# Reshaping a nanobody against ClpP

The target is the Lactobacillus protease ClpP, possibly just one domain of it: MVTIPMNGEVIPSDYADVYDYLGYESINPKAVKQALNEANGSDVELEINSPGGYVDAGSEIYTALKEYPGKVTAKITGQACSAASWIALAADRVEMSPTAQMMIHSCLL

The starting binder is a 113-residue nanobody: DVQLQASGGGSVQAGGSLRLSCVASQNLSIFIPLGWYRQVPGSQRERVALIFEDLAFYAGSVEGRFTISRDNAKNSIYLQMNNLKPEDSAVYYCRAMDRYDYWGQGTQVTVSS

Predicted structure:
Amino acid sequence: MVTIPMNGEVIPSDYADVYDYLGYESINPKAVKQALNEANGSDVELEINSPGGYVDAGSEIYTALKEYPGKVTAKITGQACSAASWIALAADRVEMSPTAQMMIHSCLL
Amino acid sequence: DVQLQASGGGSVQAGGSLRLSCVASQNLSIFIPLGWYRQVPGSQRERVALIFEDLAFYAGSVEGRFTISRDNAKNSIYLQMNNLKPEDSAVYYCRAMDRYDYWGQGTQVTVSS
Repeated sequence: MVTIPMNGEVIPSDYADVYDYLGYESINPKAVKQALNEANGSDVELEINSPGGYVDAGSEIYTALKEYPGKVTAKITGQACSAASWIALAADRVEMSPTAQMMIHSCLL
Repeated sequence: DVQLQASGGGSVQAGGSLRLSCVASQNLSIFIPLGWYRQVPGSQRERVALIFEDLAFYAGSVEGRFTISRDNAKNSIYLQMNNLKPEDSAVYYCRAMDRYDYWGQGTQVTVSS
């Protein structure tokens, strides 16, 4: 099973170098697609703590996860709001702690 | 929706200068990365400059010649282009991402020798 960390803002791939320079954690479609490609159909676990971000980047990630042939489990370790909630919902299963559930519920309301 | 209006393009001799402007239809937060991209026919759009939280990032081919800036009071970003070269000829697009990806309509820059 391959673990893919998904922390920070959901951003377009071409902003990744700027966020890296500033020391900001981020999630981008190119990095997710590369991680899925390297996982090569093995089951993956997404460890999500994200306030969301850019709609088009989130949609691209959602599509990539839906097209992935292996089993996808989303583990919400903090929050999954906005575009990040879409990423979590692309998974076959969603797991979260009681604290994470409260944050997701608040975002969804 | 954010609407972006780009202007300032034109024809100029090599070594000349142009200043591109992009006006947004609404306030742009400093926490929204703003940028200028360019495209030559048959090629992909390339990032020329980007401004985010008072930091500017440039493509290597334009560093030292181009300056990106923003004026929050006017909802505008600018690209000052100095010492222009024929290889800078392209359609220049401004870009803003405020949850959605917004592009200006483009402005043509043509640099003749």

The site spans the target's helical residues Asp14, Tyr15, Asp17, Val18, Tyr19, Tyr21 and Leu22, plus a neighbouring patch at Gly53, Tyr54, Val55 and Asp56. Numbering is sequential along each chain, not an antibody scheme.

Every structure and binding outcome here is computed, and none is measured. Each round is compared with the reference, the best design so far.

## Round 1: F52Y and E53D

Problem: What follows from adding a hydroxyl and shortening an acid in CDR2?

Solution: The pair ranks lower. Binder Phe52 originally lies against target Val18, Tyr19, Leu22 and Tyr24, while Glu53 hydrogen-bonds to Tyr24. The variant cannot be placed reliably, so its contacts are unknown.

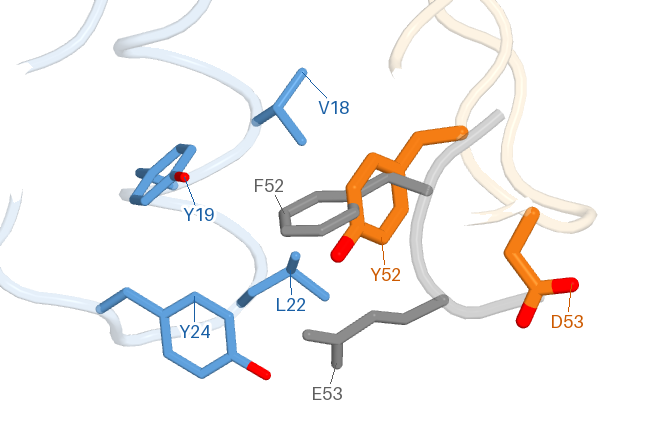
F52Y and E53D near target Val18, Tyr19, Leu22 and Tyr24, with old side chains gray, new ones orange and target residues blue. Throughout, dashed lines are the polar contacts of just the one model drawn; the description keeps to bonds found in a majority of the models.

## Round 2: I32V and E53M

Problem: How does a smaller CDR1 residue fare alongside an uncharged one in CDR2?

Solution: The predicted effect is negative. Binder Ile32 has no steady partner, and methionine cannot reproduce Glu53's hydrogen bond to target Tyr24. That loss may matter, but the binding pose is too uncertain to tell.

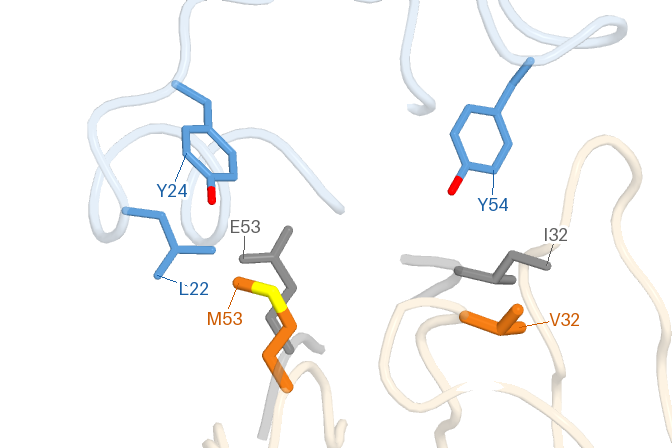
I32V and E53M with target Leu22, Tyr24 and Tyr54.

## Round 3: P33L

Problem: What happens when CDR1's proline becomes leucine?

Solution: It comes out behind in the prediction. Binder Pro33 rests against target Tyr15; with leucine, no dependable pose emerges to explain the result.

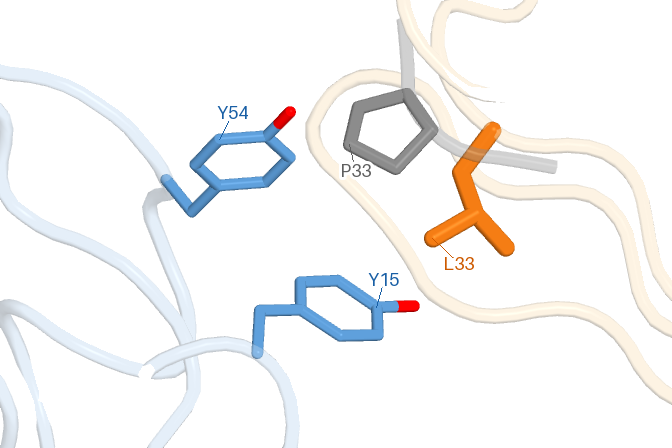
P33L beside target Tyr15 and Tyr54.

## Round 4: R99Y

Problem: Does this CDR3 position prefer a charge or a ring?

Solution: Tyrosine brings a predicted gain, and R99Y enters the reference. The backbone hydrogen bond to target Val55 persists, and the new residue also settles against Gly53. Glycine leaves its backbone exposed, plausibly offering a ring somewhere to lie.

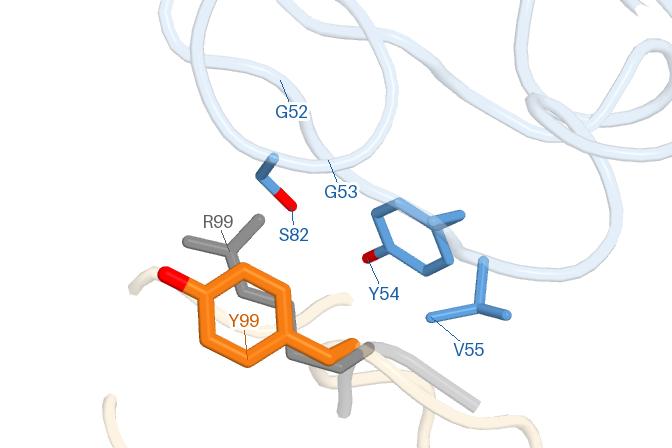
R99Y near target Gly53, Tyr54 and Val55.

## Round 5: L50A

Problem: What does trimming this CDR2 leucine do?

Solution: The design ranks lower. Binder Leu50 touches target Tyr15 and Val18, whereas alanine reaches only Tyr15. The lost hydrophobic cover apparently outweighs new contacts from binder Pro33 and Arg47.

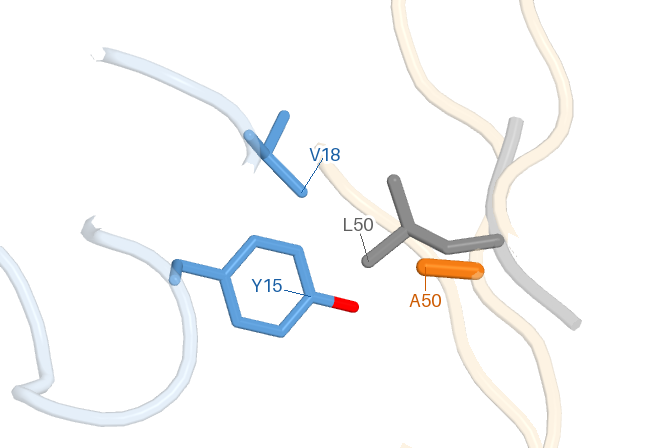
L50A beside target Tyr15 and Val18.

## Round 6: P33F and M97S

Problem: What if CDR1 gains bulk while CDR3 sheds some?

Solution: The pair comes out ahead in the prediction, and both swaps are kept. Binder Phe33 extends proline's lone Tyr15 contact to target Val18, Tyr19 and Tyr54. Ser97 gives up methionine's contact with target Pro12 but hydrogen-bonds to Tyr15, as binder Arg95 now does too. Binder Tyr99 gains a bond to target Glu9, while Glu53 loses its bond to Tyr24. Ring and hydroxyl may complement each other, but their contributions cannot be separated here.

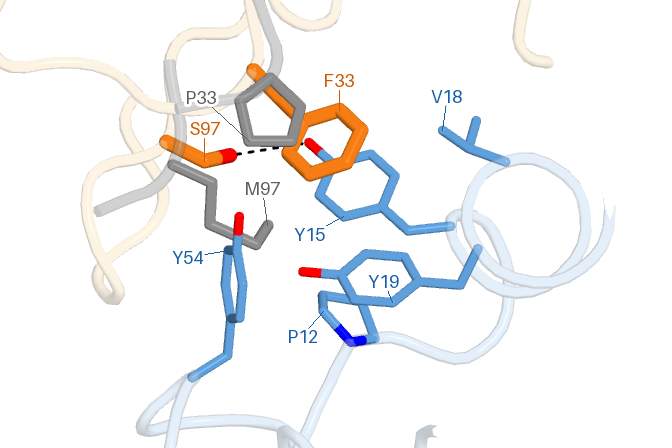
P33F and M97S among target Pro12, Tyr15, Val18, Tyr19 and Tyr54.

## Round 7: F57Y and Y99S

Problem: What comes of a hydroxyl added in CDR2 and a ring removed from CDR3?

Solution: The result is a predicted loss. Binder Tyr57 keeps phenylalanine's contact with target Val18 but loses Tyr21. Ser99 retains only the backbone bond to target Val55, abandoning Glu9, Gly53 and Tyr54. Binder Phe33 also slips off Val18, so several losses could contribute.

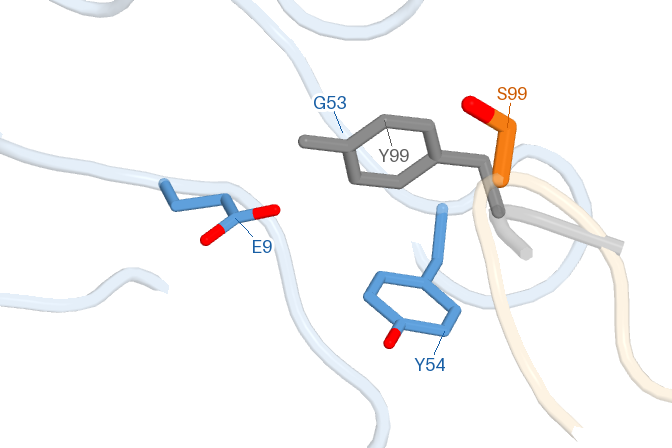
Y99S near target Glu9, Gly53 and Tyr54.

## Round 8: F33Y and R95I

Problem: How does a more polar CDR1 ring combine with a hydrophobic residue in CDR3?

Solution: The combination ranks lower. Binder Tyr33 gains a hydrogen bond to target Tyr19 but leaves Val18. Ile95 only grazes target Tyr15, forfeiting arginine's hydrogen bond there and its salt bridge with Asp14. Bonds from binder Ser97 and Tyr99 also disappear. Weakening this polar network is a plausible cause, though neither swap is isolated.

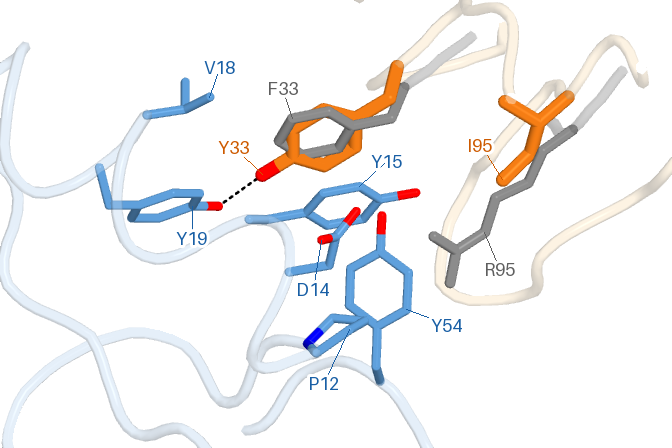
F33Y and R95I with target Asp14, Tyr15, Val18 and Tyr19.

## Round 9: L55M

Problem: Does a more flexible CDR2 side chain matter?

Solution: The prediction is essentially unchanged, so leucine stays. Binder Leu55 brushes target Tyr21 and Leu22, while methionine sits more fully against Leu22. This edge seems to accept either hydrophobic residue.

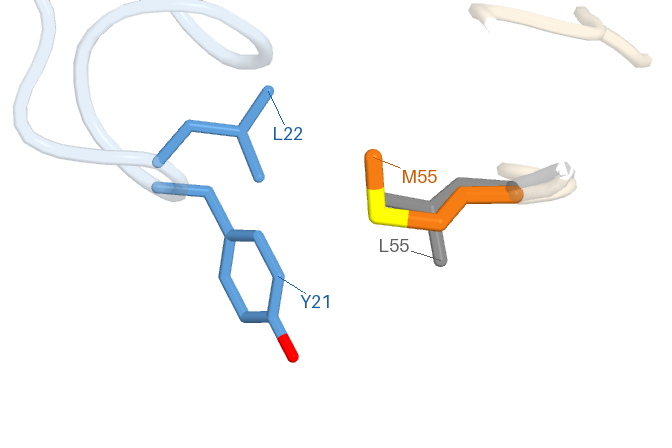
L55M beside target Tyr21 and Leu22.

## Round 10: F57M

Problem: How does methionine compare with this CDR2 ring?

Solution: The two rank about level, and phenylalanine stays. Binder Met57 keeps target Val18 but loses Tyr21, while binder Leu50 shifts from Tyr15 to Val18. The Tyr21 contact therefore looks dispensable.

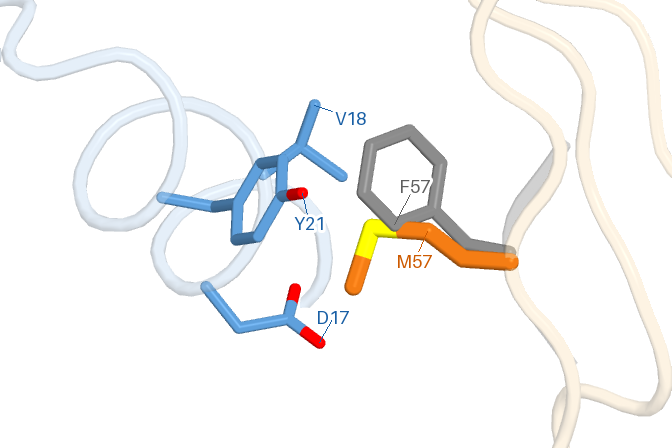
F57M near target Asp17, Val18 and Tyr21.

## Round 11: Y99R and Y100S

Problem: What happens when both CDR3 tyrosines are replaced?

Solution: The predicted effect is neutral, and neither swap is kept. Binder Arg99 still touches target Gly53 and forms a salt bridge with Glu9, but loses the backbone bond to Val55. Ser100 gives up tyrosine's Val55 contact and merely skims Tyr54. The charge pair may offset these losses.

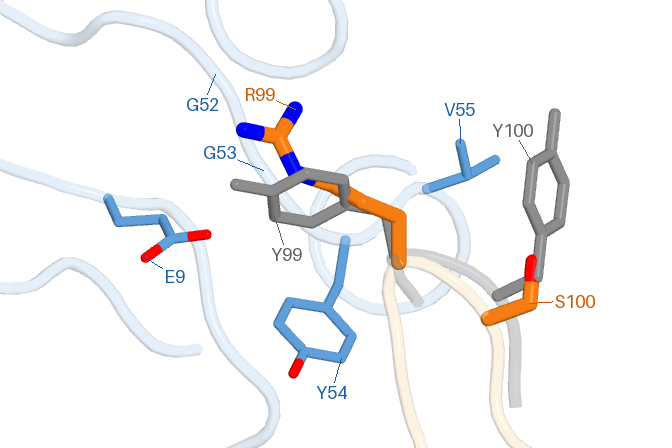
Y99R and Y100S with target Glu9, Gly53, Tyr54 and Val55.

## Round 12: I32E

Problem: What does an acid do at this CDR1 position?

Solution: The predicted effect is positive, and I32E joins the reference. Isoleucine hardly reaches target Tyr54, whereas glutamate hydrogen-bonds to it. That bond seems to outweigh both the like charge of nearby target Glu9 and binder Tyr99's lost contacts with Glu9 and Tyr54.

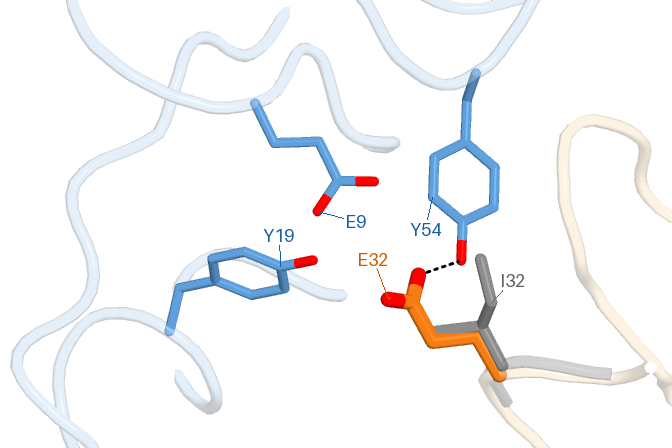
I32E among target Glu9, Tyr19 and Tyr54.

## Round 13: D98E and Y99S

Problem: How does CDR3 respond to a longer acid beside a serine?

Solution: The ranking holds about steady, and the reference stands. Binder position 98 keeps its backbone-mediated bond to target Tyr54. Ser99 loses target Gly53 but keeps the bond to Val55. Backbone bonds can survive side-chain changes, and Tyr99 has fewer contacts to lose than in round 7.

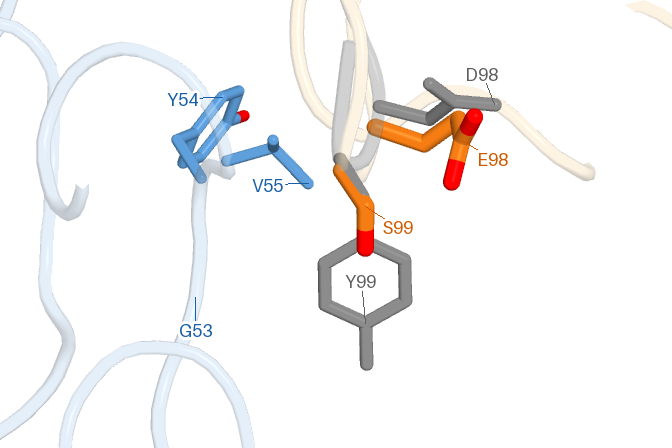
D98E and Y99S near target Gly53, Tyr54 and Val55.

## Round 14: L50Y

Problem: What if this CDR2 leucine grows into a ring?

Solution: Tyrosine comes out behind in the prediction. Binder Leu50 now leans on target Tyr15, and tyrosine touches Val18 instead. With alanine also ranking lower, leucine's intermediate size seems to suit this spot.

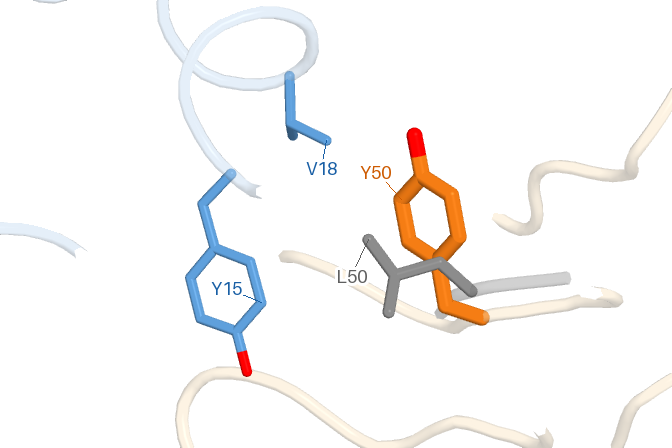
L50Y beside target Tyr15 and Val18.

## Round 15: F52H and D98K

Problem: What follows from a polar ring in CDR2 and a charge reversal in CDR3?

Solution: The pair ranks higher and becomes the reference. Binder His52 retains only target Val18, dropping phenylalanine's contacts with Leu22 and Tyr24. Lys98 loses the bond to target Tyr54 and scarcely meets it. These contacts do not explain the gain. A charge reversal might suit this acidic site, but that is conjecture.

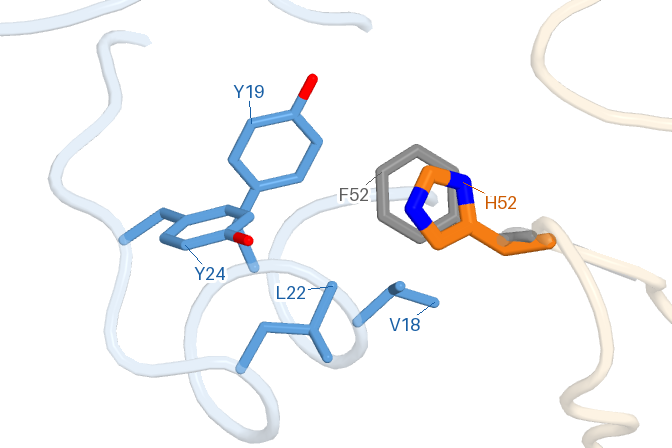
F52H near target Val18, Tyr19, Leu22 and Tyr24.

## Round 16: F33V

Problem: How does valine compare with the CDR1 ring?

Solution: This is a predicted loss. Binder Phe33 spans target Tyr15, Val18 and Tyr19, while valine reaches only Tyr15. Although binder His52 picks up Tyr19 and Leu22, this lone swap suggests that the ring's reach matters.

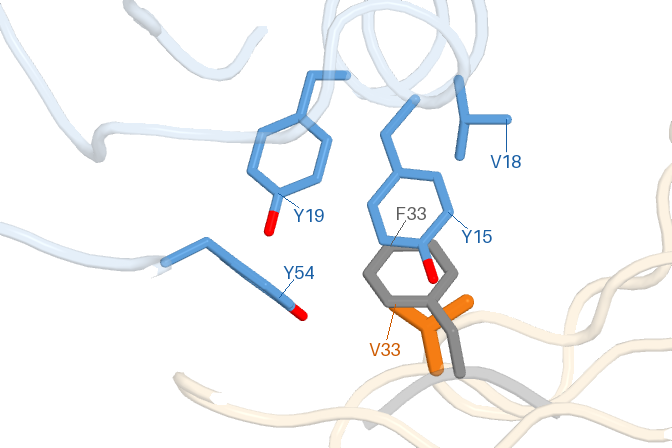
F33V with target Tyr15, Val18, Tyr19 and Tyr54.

## Round 17: F33Y and Y99H

Problem: What happens when a ring in CDR1 and another in CDR3 become more polar?

Solution: The design ranks lower. Binder His99 preserves tyrosine's contacts with target Gly53 and Val55. Tyr33 trades target Val18 and Tyr19 for Tyr54, and binder Glu32 loses a hydrogen bond to Tyr19. Suspicion falls on position 33, which also leaves Val18 in round 8, though F33Y is never tested alone.

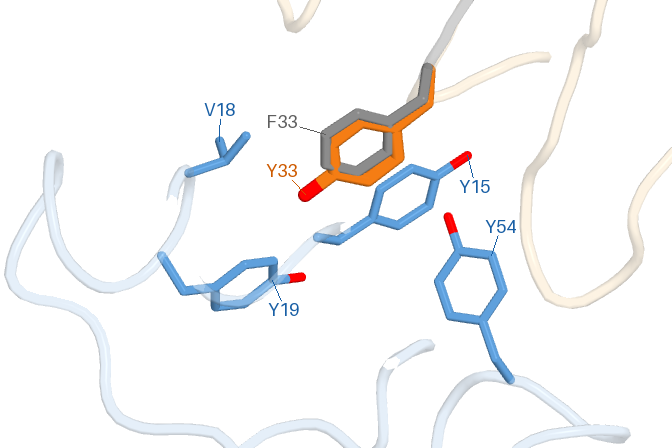
F33Y among target Tyr15, Val18, Tyr19 and Tyr54.

## Round 18: S97N

Problem: How does an amide compare with this CDR3 hydroxyl?

Solution: The predicted effect is negative. Binder Asn97 keeps serine's hydrogen bond to target Tyr15 and adds close contact with Tyr15 and Tyr54. However, binder Arg95 loses its hold on Tyr15, and Glu32 its bond to Tyr19. The larger side chain probably disturbs its neighbours.

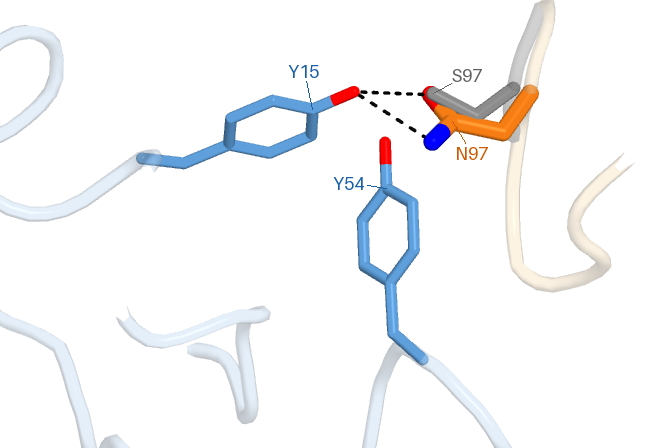
S97N beside target Tyr15 and Tyr54.

## What this target wants

The best design overall, from round 15, carries I32E, P33F, F52H, M97S, D98K and R99Y: DVQLQASGGGSVQAGGSLRLSCVASQNLSIFEFLGWYRQVPGSQRERVALIHEDLAFYAGSVEGRFTISRDNAKNSIYLQMNNLKPEDSAVYYCRASKYYDYWGQGTQVTVSS

It ranks far above the start, with moderate confidence in its predicted interface.

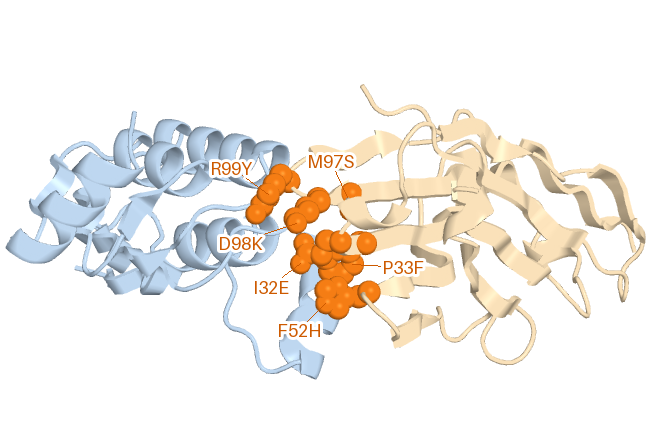
The final complex, with the target pale blue, the binder pale orange and the changed side chains as orange spheres.

The predictions favor hydrophobic cover over target Tyr15, Val18 and Tyr19, supplied by phenylalanine at binder position 33 and leucine at 50. Binder positions 55 and 57 also accept methionine. His52 and Lys98 are favored together, for unclear reasons.

Polar contacts surround this core. Binder Arg95 pairs with target Asp14 and, alongside the small Ser97, hydrogen-bonds to Tyr15. Glu32 bonds to target Tyr19 and Tyr54. Framework Tyr37 and Arg47, both untested, hold target Asp14, with Arg47 also bridging to Asp17. Binder Tyr99 and Tyr100 meet target Gly53 and Val55, though replacements there are sometimes tolerated.

The predictions discourage leucine or valine at binder position 33, alanine or tyrosine at 50, and asparagine at 97. Less firmly, because the swaps come in pairs, they also discourage tyrosine at 33 and replacing Glu53 or Arg95.